# Design review: a minibinder against a DUF6934 family protein

The target was a DUF6934 family protein from Chitinophagaceae, or possibly one domain of it. Its site lay mainly on beta strands, with neighboring loops at the edges. Structures and binding effects here were all predicted rather than measured, and could be mistaken.

Target sequence: MSNPPYEFSRESLHRYTFTSSGKRAIDKVVEFTPMSKSDVYNLAFGDLLPNGEIDDKVNSNNGDIIKIFATVVDILQDFTEQNPAYIILFSGSTPLRTLLYKRILKTYYQSFSAKFAVLGLVDKEGESVQIPFDAESTDNYYAFLVKRIN

Starting binder, 68 residues: MELTQKQNIQVGIQVLQKLRKARKKYPAIRLKSVTQDESGLNVTAIFKNLEKGGKDVEVKFKAKFTDQ

Structure prediction before any mutation:
Amino acid sequence: MSNPPYEFSRESLHRYTFTSSGKRAIDKVVEFTPMSKSDVYNLAFGDLLPNGEIDDKVNSNNGDIIKIFATVVDILQDFTEQNPAYIILFSGSTPLRTLLYKRILKTYYQSFSAKFAVLGLVDKEGESVQIPFDAESTDNYYAFLVKRIN
Amino acid sequence: MELTQKQNIQVGIQVLQKLRKARKKYPAIRLKSVTQDESGLNVTAIFKNLEKGGKDVEVKFKAKFTDQ
């Protein structure tokens, strides 16, 4: 990695926090929420609010986006190392946030694809279709699926 | 009720699709929780208020089991 990640804290089995220390200090959170009874989890990423909630629509432009990306990837790796069978299925809360996730996956794809299968979800003729993630594709992914390969 | 991994993925996709439809009215939403009963999954989402000083809104909806 050309930018080492921030140190993060695991506050619970499903919640991670770190501080973005670019232009200012901004507390960030990554939270995994079950999307099914067992093994499919959603990833939410954003700013940690004083009430413990997540603001996942704000892009802080703190001058450290690559380091933030590295930290989110490191957290994802940590969570899936604890739970190697879990599938992480996620989209942005806004189209801009979904594009942010695509950029994270693109930036780290080469190292990431050694450990993970990465799929993009697209709409085709009213159906949701899972296709291999292609960082150079013009496909309009609405969501992403990440699974460890053993 | 126990679902296969493929069924769990399809349920997750259904949840995301419902969130995408709601996003047309509420441009920022986040999944909060999913619980399961015999008729399907009960989904709770947080709809983010874009107005200054506005409060987020919690919304609940149902996702169906699909195994076709």

The binder's first helix laid Ile9, Ile13, Val15 and Leu16 against the target's Met35, Ile87, Leu89, Leu121 and Leu145. Its first strand added Leu31 against target Met35, and Arg30 paired with target Glu31 and Glu53. Each step mutated the working design, the best binder so far, and was compared with it.

## Tyrosine in place of Ala28, aspartate in place of Glu38

What this pair produced was essentially unaltered predicted binding, so neither mutation was kept. Tyr28 reached target Ile54, which the small alanine had not, while loop position 38 made no steady contact either way. Binder Gln17 lost its hydrogen bond to target Tyr142, perhaps offsetting the new packing.

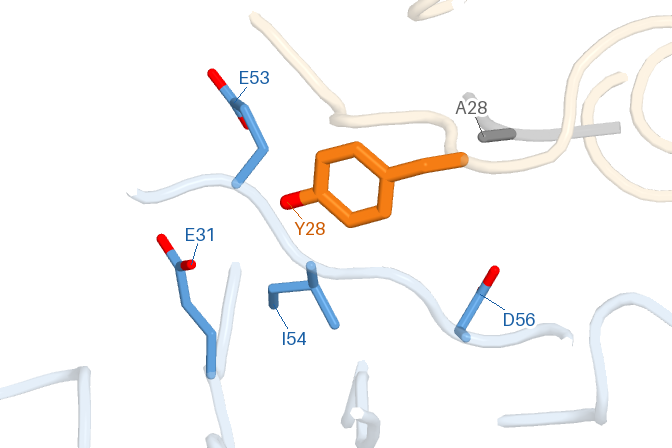
Tyrosine in place of Ala28 near target Glu31 and Ile54, the old binder overlaid on the new pose, with the old side chain gray, the new orange and target residues blue. Throughout, dashed lines are the polar contacts of just the one model drawn; the text counts only contacts that most of the models share.

## Valine in place of Ile9, tyrosine in place of Arg23

With these helix mutations, predicted binding went down, and no reliable pose emerged. Ile9 had rested on target Ile87 and Leu145, and Arg23 on target Ser93. The shorter valine may have underfilled its hydrophobic patch, though the rigid tyrosine could equally have been responsible.

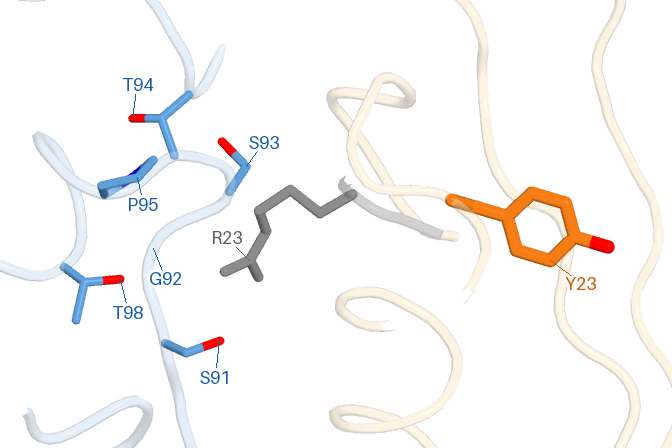
Tyrosine in place of Arg23 near target Ser91, Gly92 and Ser93.

## Lysine in place of Glu2, glutamate in place of Gln5, isoleucine in place of Val15, tyrosine in place of Ala28

Modeled together, these mutations appeared to enhance binding, and all entered the working design. Glu5 stayed against target Ile87 and traded a hydrogen bond to target Asp39 for a salt bridge with target Lys147. Ile15 still met target Met35, Tyr28 lay against target Glu31 and Ile54, and Lys2 made no steady contact. The new charge pair was a plausible contributor, but its effect was not isolated.

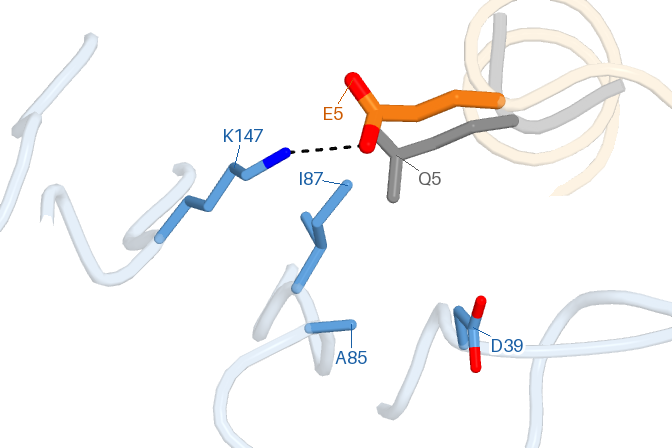
Glutamate in place of Gln5 near target Asp39, Ile87 and Lys147.

## Valine in place of Ile15, arginine in place of Gln17, glycine in place of Arg23, lysine in place of Tyr28

In predicted binding, this set fell behind the working design. Val15 still met target Met35, and Arg17 still hydrogen-bonded to target Tyr142. Lys28 gave up the ring's packing for salt bridges with target Glu31 and Glu53, but came close to the like-charged target Arg15. That repulsion may have hurt, as may a helix-loosening glycine or the loss of binder Arg20's salt bridge to target Asp123.

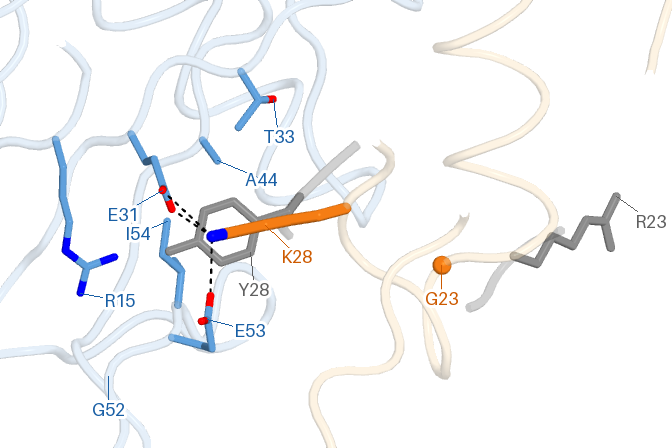
Lysine in place of Tyr28 and glycine in place of Arg23, with target Arg15, Glu31 and Glu53.

## Leucine in place of Ile13, leucine in place of Lys25, phenylalanine in place of Pro27, phenylalanine in place of Leu50

These mutations produced far weaker predicted binding and an uncertain placement. Ile13 had touched target Leu121 and Gln130, while Lys25, Pro27 and Leu50 had lined the target's largely charged stretch from Glu53 to Lys57. Greasier, bulkier groups may have suited that edge poorly.

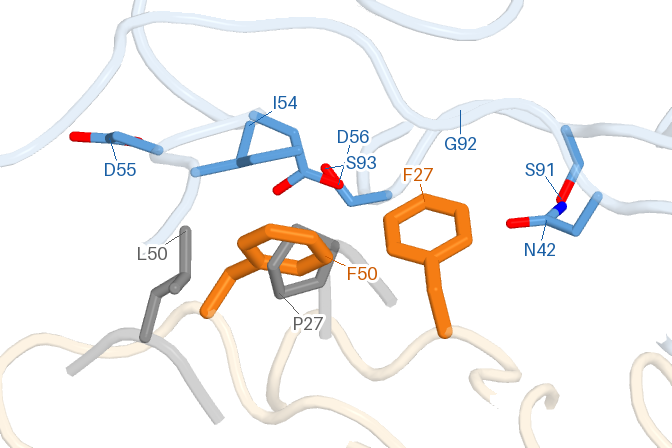
Phenylalanine in place of Pro27 and Leu50, overlaid on the earlier pose near target Ile54, Asp55 and Asp56.

## Glutamine in place of Leu16, glutamate in place of Arg20, phenylalanine in place of Lys24, arginine in place of Lys48

Predicted binding dropped sharply, leaving no dependable pose. Glutamine put a polar group where leucine had covered target Met35 and Leu89, and glutamate reversed the charge that had paired with target Asp123. Both seemed likelier causes than losing Lys24, which only grazed the target, or keeping a positive charge at 48 near target Glu53.

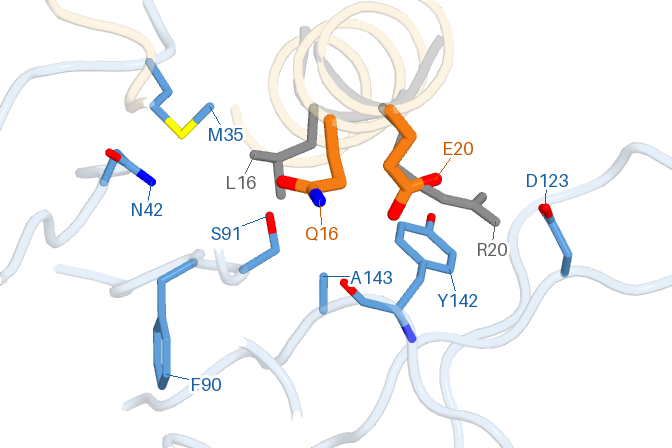
Glutamine in place of Leu16 and glutamate in place of Arg20, overlaid on the earlier pose near target Met35 and Asp123.

## Phenylalanine in place of Leu16, glutamine in place of Lys24, phenylalanine in place of Pro27, asparagine in place of Leu31

In the model, this combination severely impaired binding, and the binder found no clear position. Both leucines had lain against target Met35. A ring at 16 may have crowded it while a polar side chain at 31 covered it poorly; removing proline could also have loosened the loop.

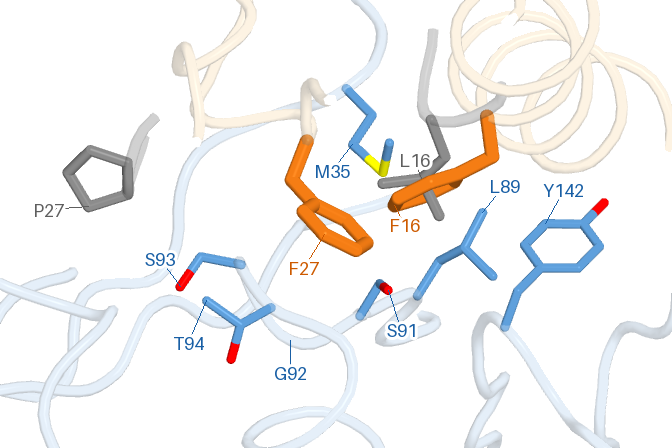
Phenylalanine in place of Leu16 and Pro27, with target Met35, Leu89 and Ser93.

## Lysine in place of Asn8, aspartate in place of Glu38

For predicted binding, this pair was a large setback, with no trustworthy pose. Asn8 had hydrogen-bonded to target Ser36, Ser38 and the backbone of target Lys37, whereas binder Glu38 had no steady partner. Those contacts alone did not establish the cause.

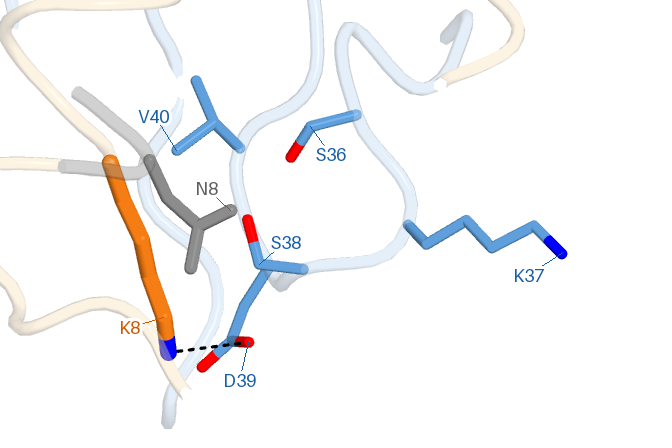
Lysine in place of Asn8 beside target Ser36 through Val40.

## Serine in place of Lys6, lysine in place of Asn8

The result was weaker predicted binding. Lys8 exchanged the asparagine's hydrogen bonds for a salt bridge with target Asp39, and position 6 stayed out of steady contact. The binder shifted, with Leu31 leaving target Ser36 and Val34 moving from target Lys37 to Met35. The charge pair did not secure a gain in this setting.

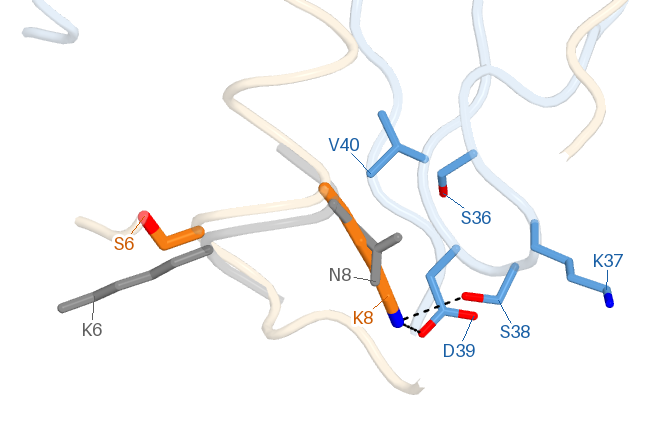
Lysine in place of Asn8 and serine in place of Lys6, with target Ser36 and Asp39.

## Threonine in place of Asn8, asparagine in place of Ile13

Predicted binding fell far below the working design's, without a credible pose. Threonine was probably too short to reproduce Asn8's hydrogen bonds, and asparagine removed the hydrophobic partner of target Leu121. Both also favor helices only weakly.

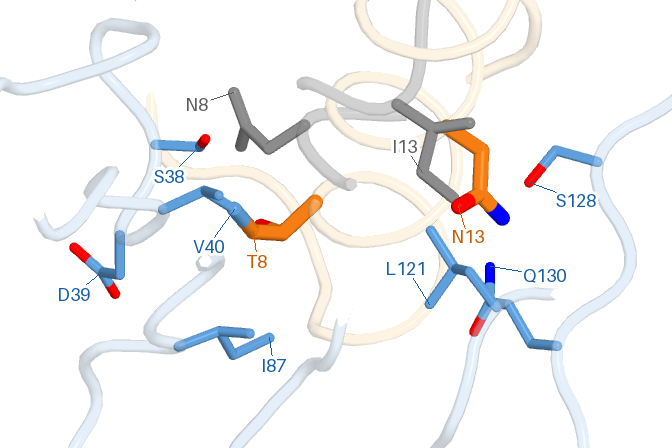
Threonine in place of Asn8 and asparagine in place of Ile13, with target Ser38, Leu121 and Gln130.

## Serine in place of Glu5, leucine in place of Asn8, isoleucine in place of Leu16, methionine in place of Gln17

As modeled, these mutations greatly impaired binding and left the placement unresolved. They removed the side chains that had made polar bonds to target Lys147, Ser36, Ser38 and Tyr142, and changed the shape facing target Met35 and Leu89. No single loss could be blamed.

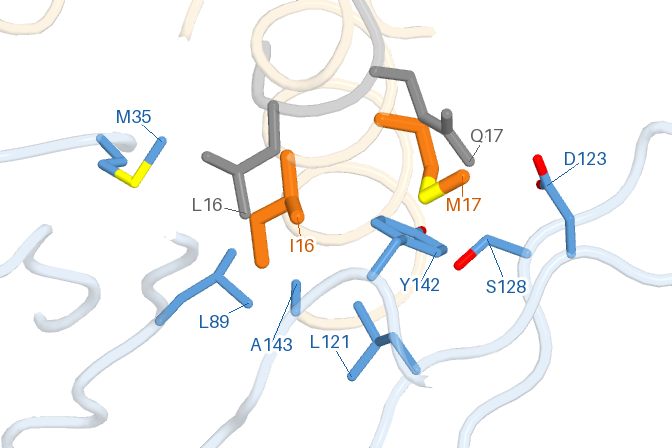
Isoleucine in place of Leu16 and methionine in place of Gln17, overlaid on the earlier pose near target Met35, Leu89 and Tyr142.

## Tyrosine in place of Gly12, methionine in place of Arg20, tryptophan in place of Lys25, arginine in place of Ile29

This set was predicted to bind much worse, and yielded no convincing pose. Gly12 had just brushed target Met35 and Leu89, so a ring there may have held the helix away. Arginine also placed a charge where Ile29 had rested on target Met35.

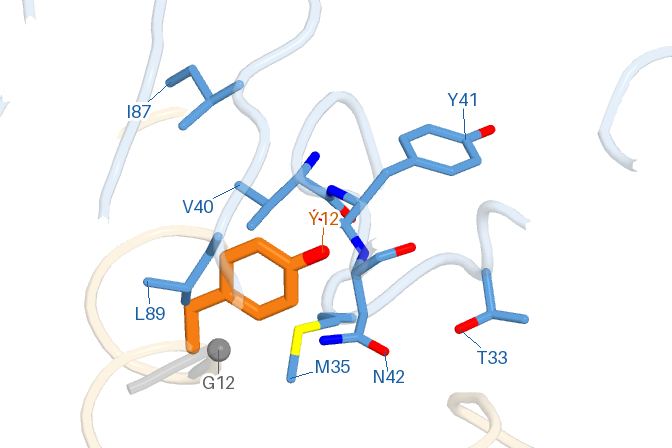
Tyrosine in place of Gly12, overlaid on the earlier pose near target Met35, Val40 and Leu89.

## Valine in place of Leu3, leucine in place of Ile13, asparagine in place of Gln17, arginine in place of Lys25

These conservative mutations left predicted binding about unaltered and were not adopted. In a shifted pose, Leu13 met target Leu89 instead of Leu121 and Gln130, and Asn17 preserved the hydrogen bond to target Tyr142. Val3 and Arg25 lost their predecessors' contacts with target Lys37 and Lys57, suggesting those were dispensable or compensated elsewhere.

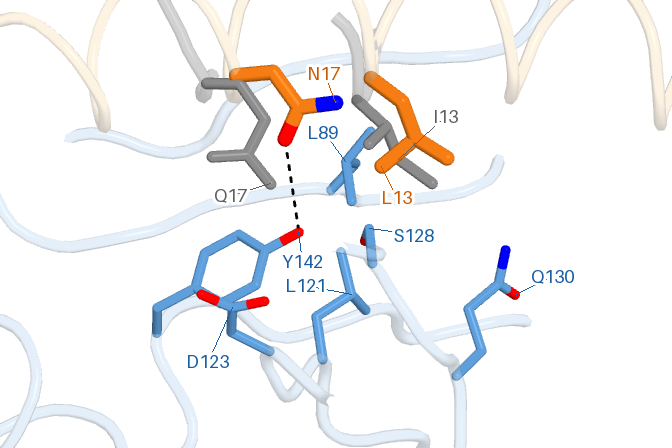
Leucine in place of Ile13 and asparagine in place of Gln17, with target Leu89, Leu121 and Tyr142.

## Isoleucine in place of Val11, methionine in place of Ile13, tyrosine in place of Ile29, phenylalanine in place of Leu50

Predicted binding went steeply down, and no firm pose remained. Each side chain grew longer or bulkier: 11 and 29 beside target Met35, 13 beside target Leu121, and 50 beside target Ile54. Crowding was a possible explanation.

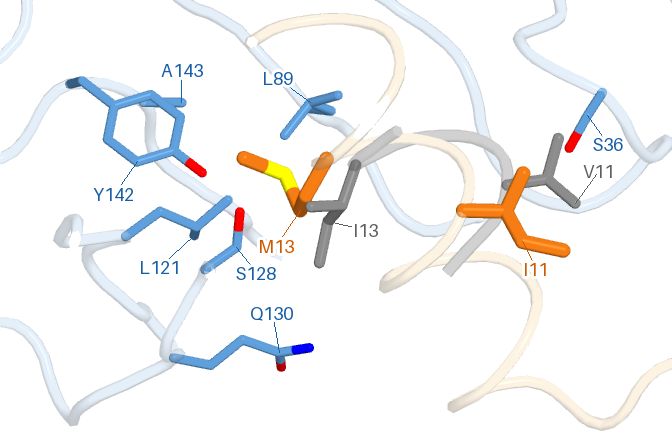
Methionine in place of Ile13 and isoleucine in place of Val11, with target Ser36, Leu121 and Gln130.

## Lysine in place of Asn8, lysine in place of Leu41

This pair appeared to enhance binding greatly in the model, and became part of the working design. Lys8 formed a salt bridge with target Asp39 and a backbone hydrogen bond with target Ser36, lying against both. As the pose shifted, binder Pro27 and Tyr28 engaged target Lys57, while Gln17 left target Tyr142.

Position 41 made no steady contact before or after. Since Lys8 had fared worse with other partners, Lys41 may have helped indirectly, through the binder's loop shape or charge, but the contacts did not show how.

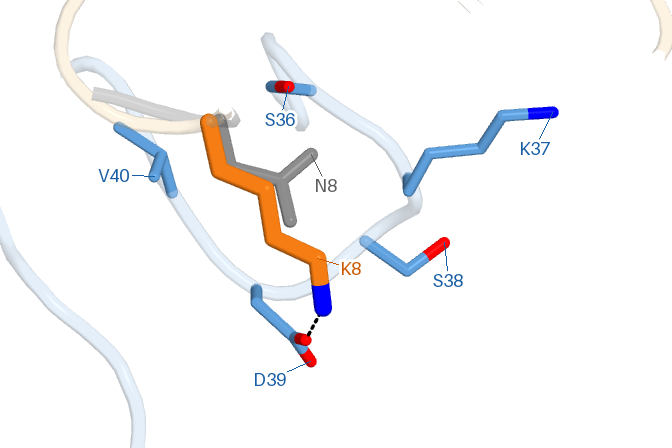
Lysine in place of Asn8 near target Ser36, Lys37 and Asp39.

## Lysine in place of Glu5, glutamate in place of Gly12, phenylalanine in place of Leu31, glycine in place of Asp37

In predicted binding, this set lost much ground, and its pose was unreliable. Lysine put a like charge opposite target Lys147, and glutamate brought a charge to target Met35 and Leu89. Phenylalanine may also have overfilled Leu31's place against target Thr33, Met35 and Asn42.

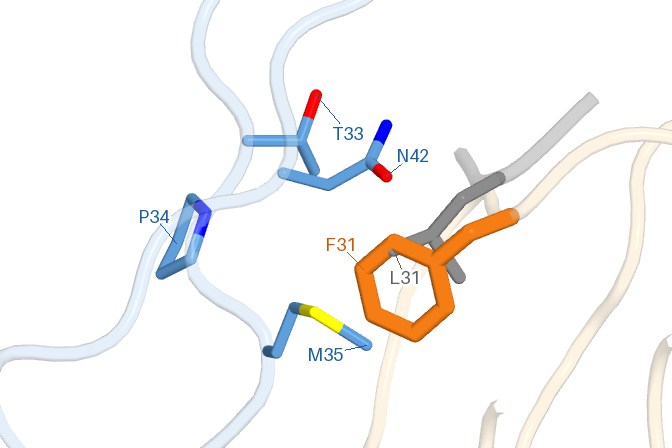
Phenylalanine in place of Leu31 near target Thr33, Met35 and Asn42.

## Glutamate in place of Leu3, glutamate in place of Arg30, valine in place of Leu31, histidine in place of Gln36

What these mutations produced was weaker predicted binding. Glu30 lost the arginine's salt bridges to target Glu31 and Glu53 and sat near the like-charged target Asp56, the likeliest cause. Val31 kept the leucine's partners, His36 hydrogen-bonded to the target backbone at Met35 instead of Lys37, and Glu3 made no steady contact.

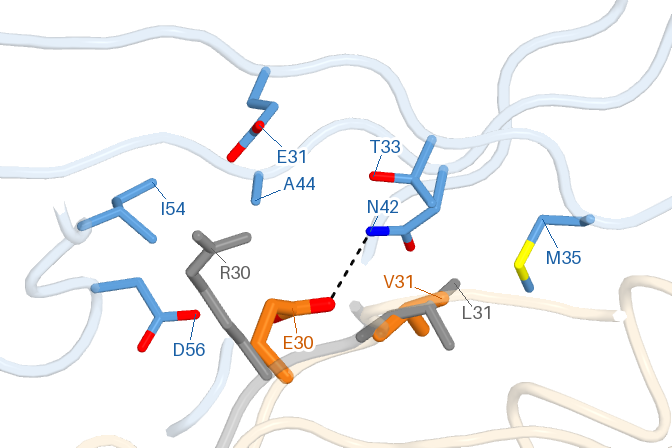
Glutamate in place of Arg30 and valine in place of Leu31, with target Glu31, Met35 and Asp56.

## Methionine in place of Arg20, leucine in place of Tyr28

Predicted binding stayed roughly flat, and the working design stood. Met20 lost the salt bridge to target Asp123 but still lay on target Tyr142, and Leu28 took over the contact with target Lys57. Nonpolar packing seemed sufficient at both positions.

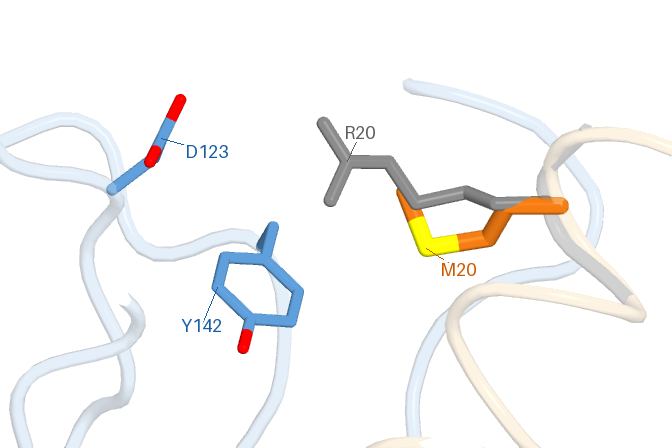
Methionine in place of Arg20 near target Asp123 and Tyr142.

## Serine in place of Arg23, asparagine in place of Arg30, asparagine in place of Leu31, lysine in place of Gln36

Modeled together, these mutations badly impaired binding. The salt bridges from Arg23 to target Asp56 and from Arg30 to target Glu31 and Glu53 disappeared. Asn30, Asn31 and Lys36 landed on another surface, near target Phe116, Pro132 and Ser128 respectively. Stripped of its charged and hydrophobic anchors, the strand apparently could not hold its site.

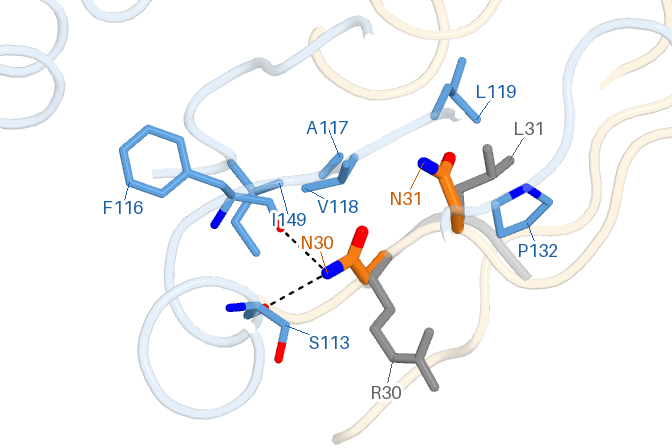
Asparagine in place of Arg30 and Leu31 near target Phe116, Ala117 and Pro132, with the old binder overlaid on the new pose.

## The resulting design

The best design carried Lys2, Glu5, Lys8, Ile15, Tyr28 and Lys41. It was predicted to bind far better than the starting binder, with a confidently modeled interface.

Final binder: MKLTEKQKIQVGIQILQKLRKARKKYPYIRLKSVTQDESGKNVTAIFKNLEKGGKDVEVKFKAKFTDQ

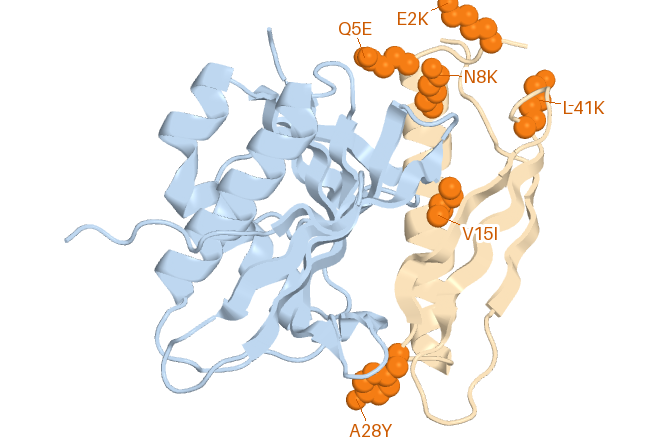
The whole final complex, target pale blue and binder pale orange, with side chains that differ from the start as orange spheres.

## What the predictions favored

The predictions favored a compact aliphatic center: binder Ile9 on target Ile87 and Leu145, Ile13 on target Leu121, and Ile15, Leu16 and Leu31 around target Met35, with glycine leaving room at 12. Leucine also appeared tolerable at 13.

Around that center they favored complementary charges: Glu5 for target Lys147, Arg23 for target Asp56, and Arg30 for target Glu31 and Glu53. Lys8 suited target Asp39, but accompanied a gain only alongside Lys41. Binder positions 20 and 28 seemed to need mainly side chains able to pack against target Tyr142 and Lys57.

The predictions disfavored variants with aromatic or polar residues at binder positions 12, 16, 29 and 31, phenylalanine at 27 or 50, or reversed charges at 5, 20 and 30. Every mutation came in combination, so these preferences remained inferences.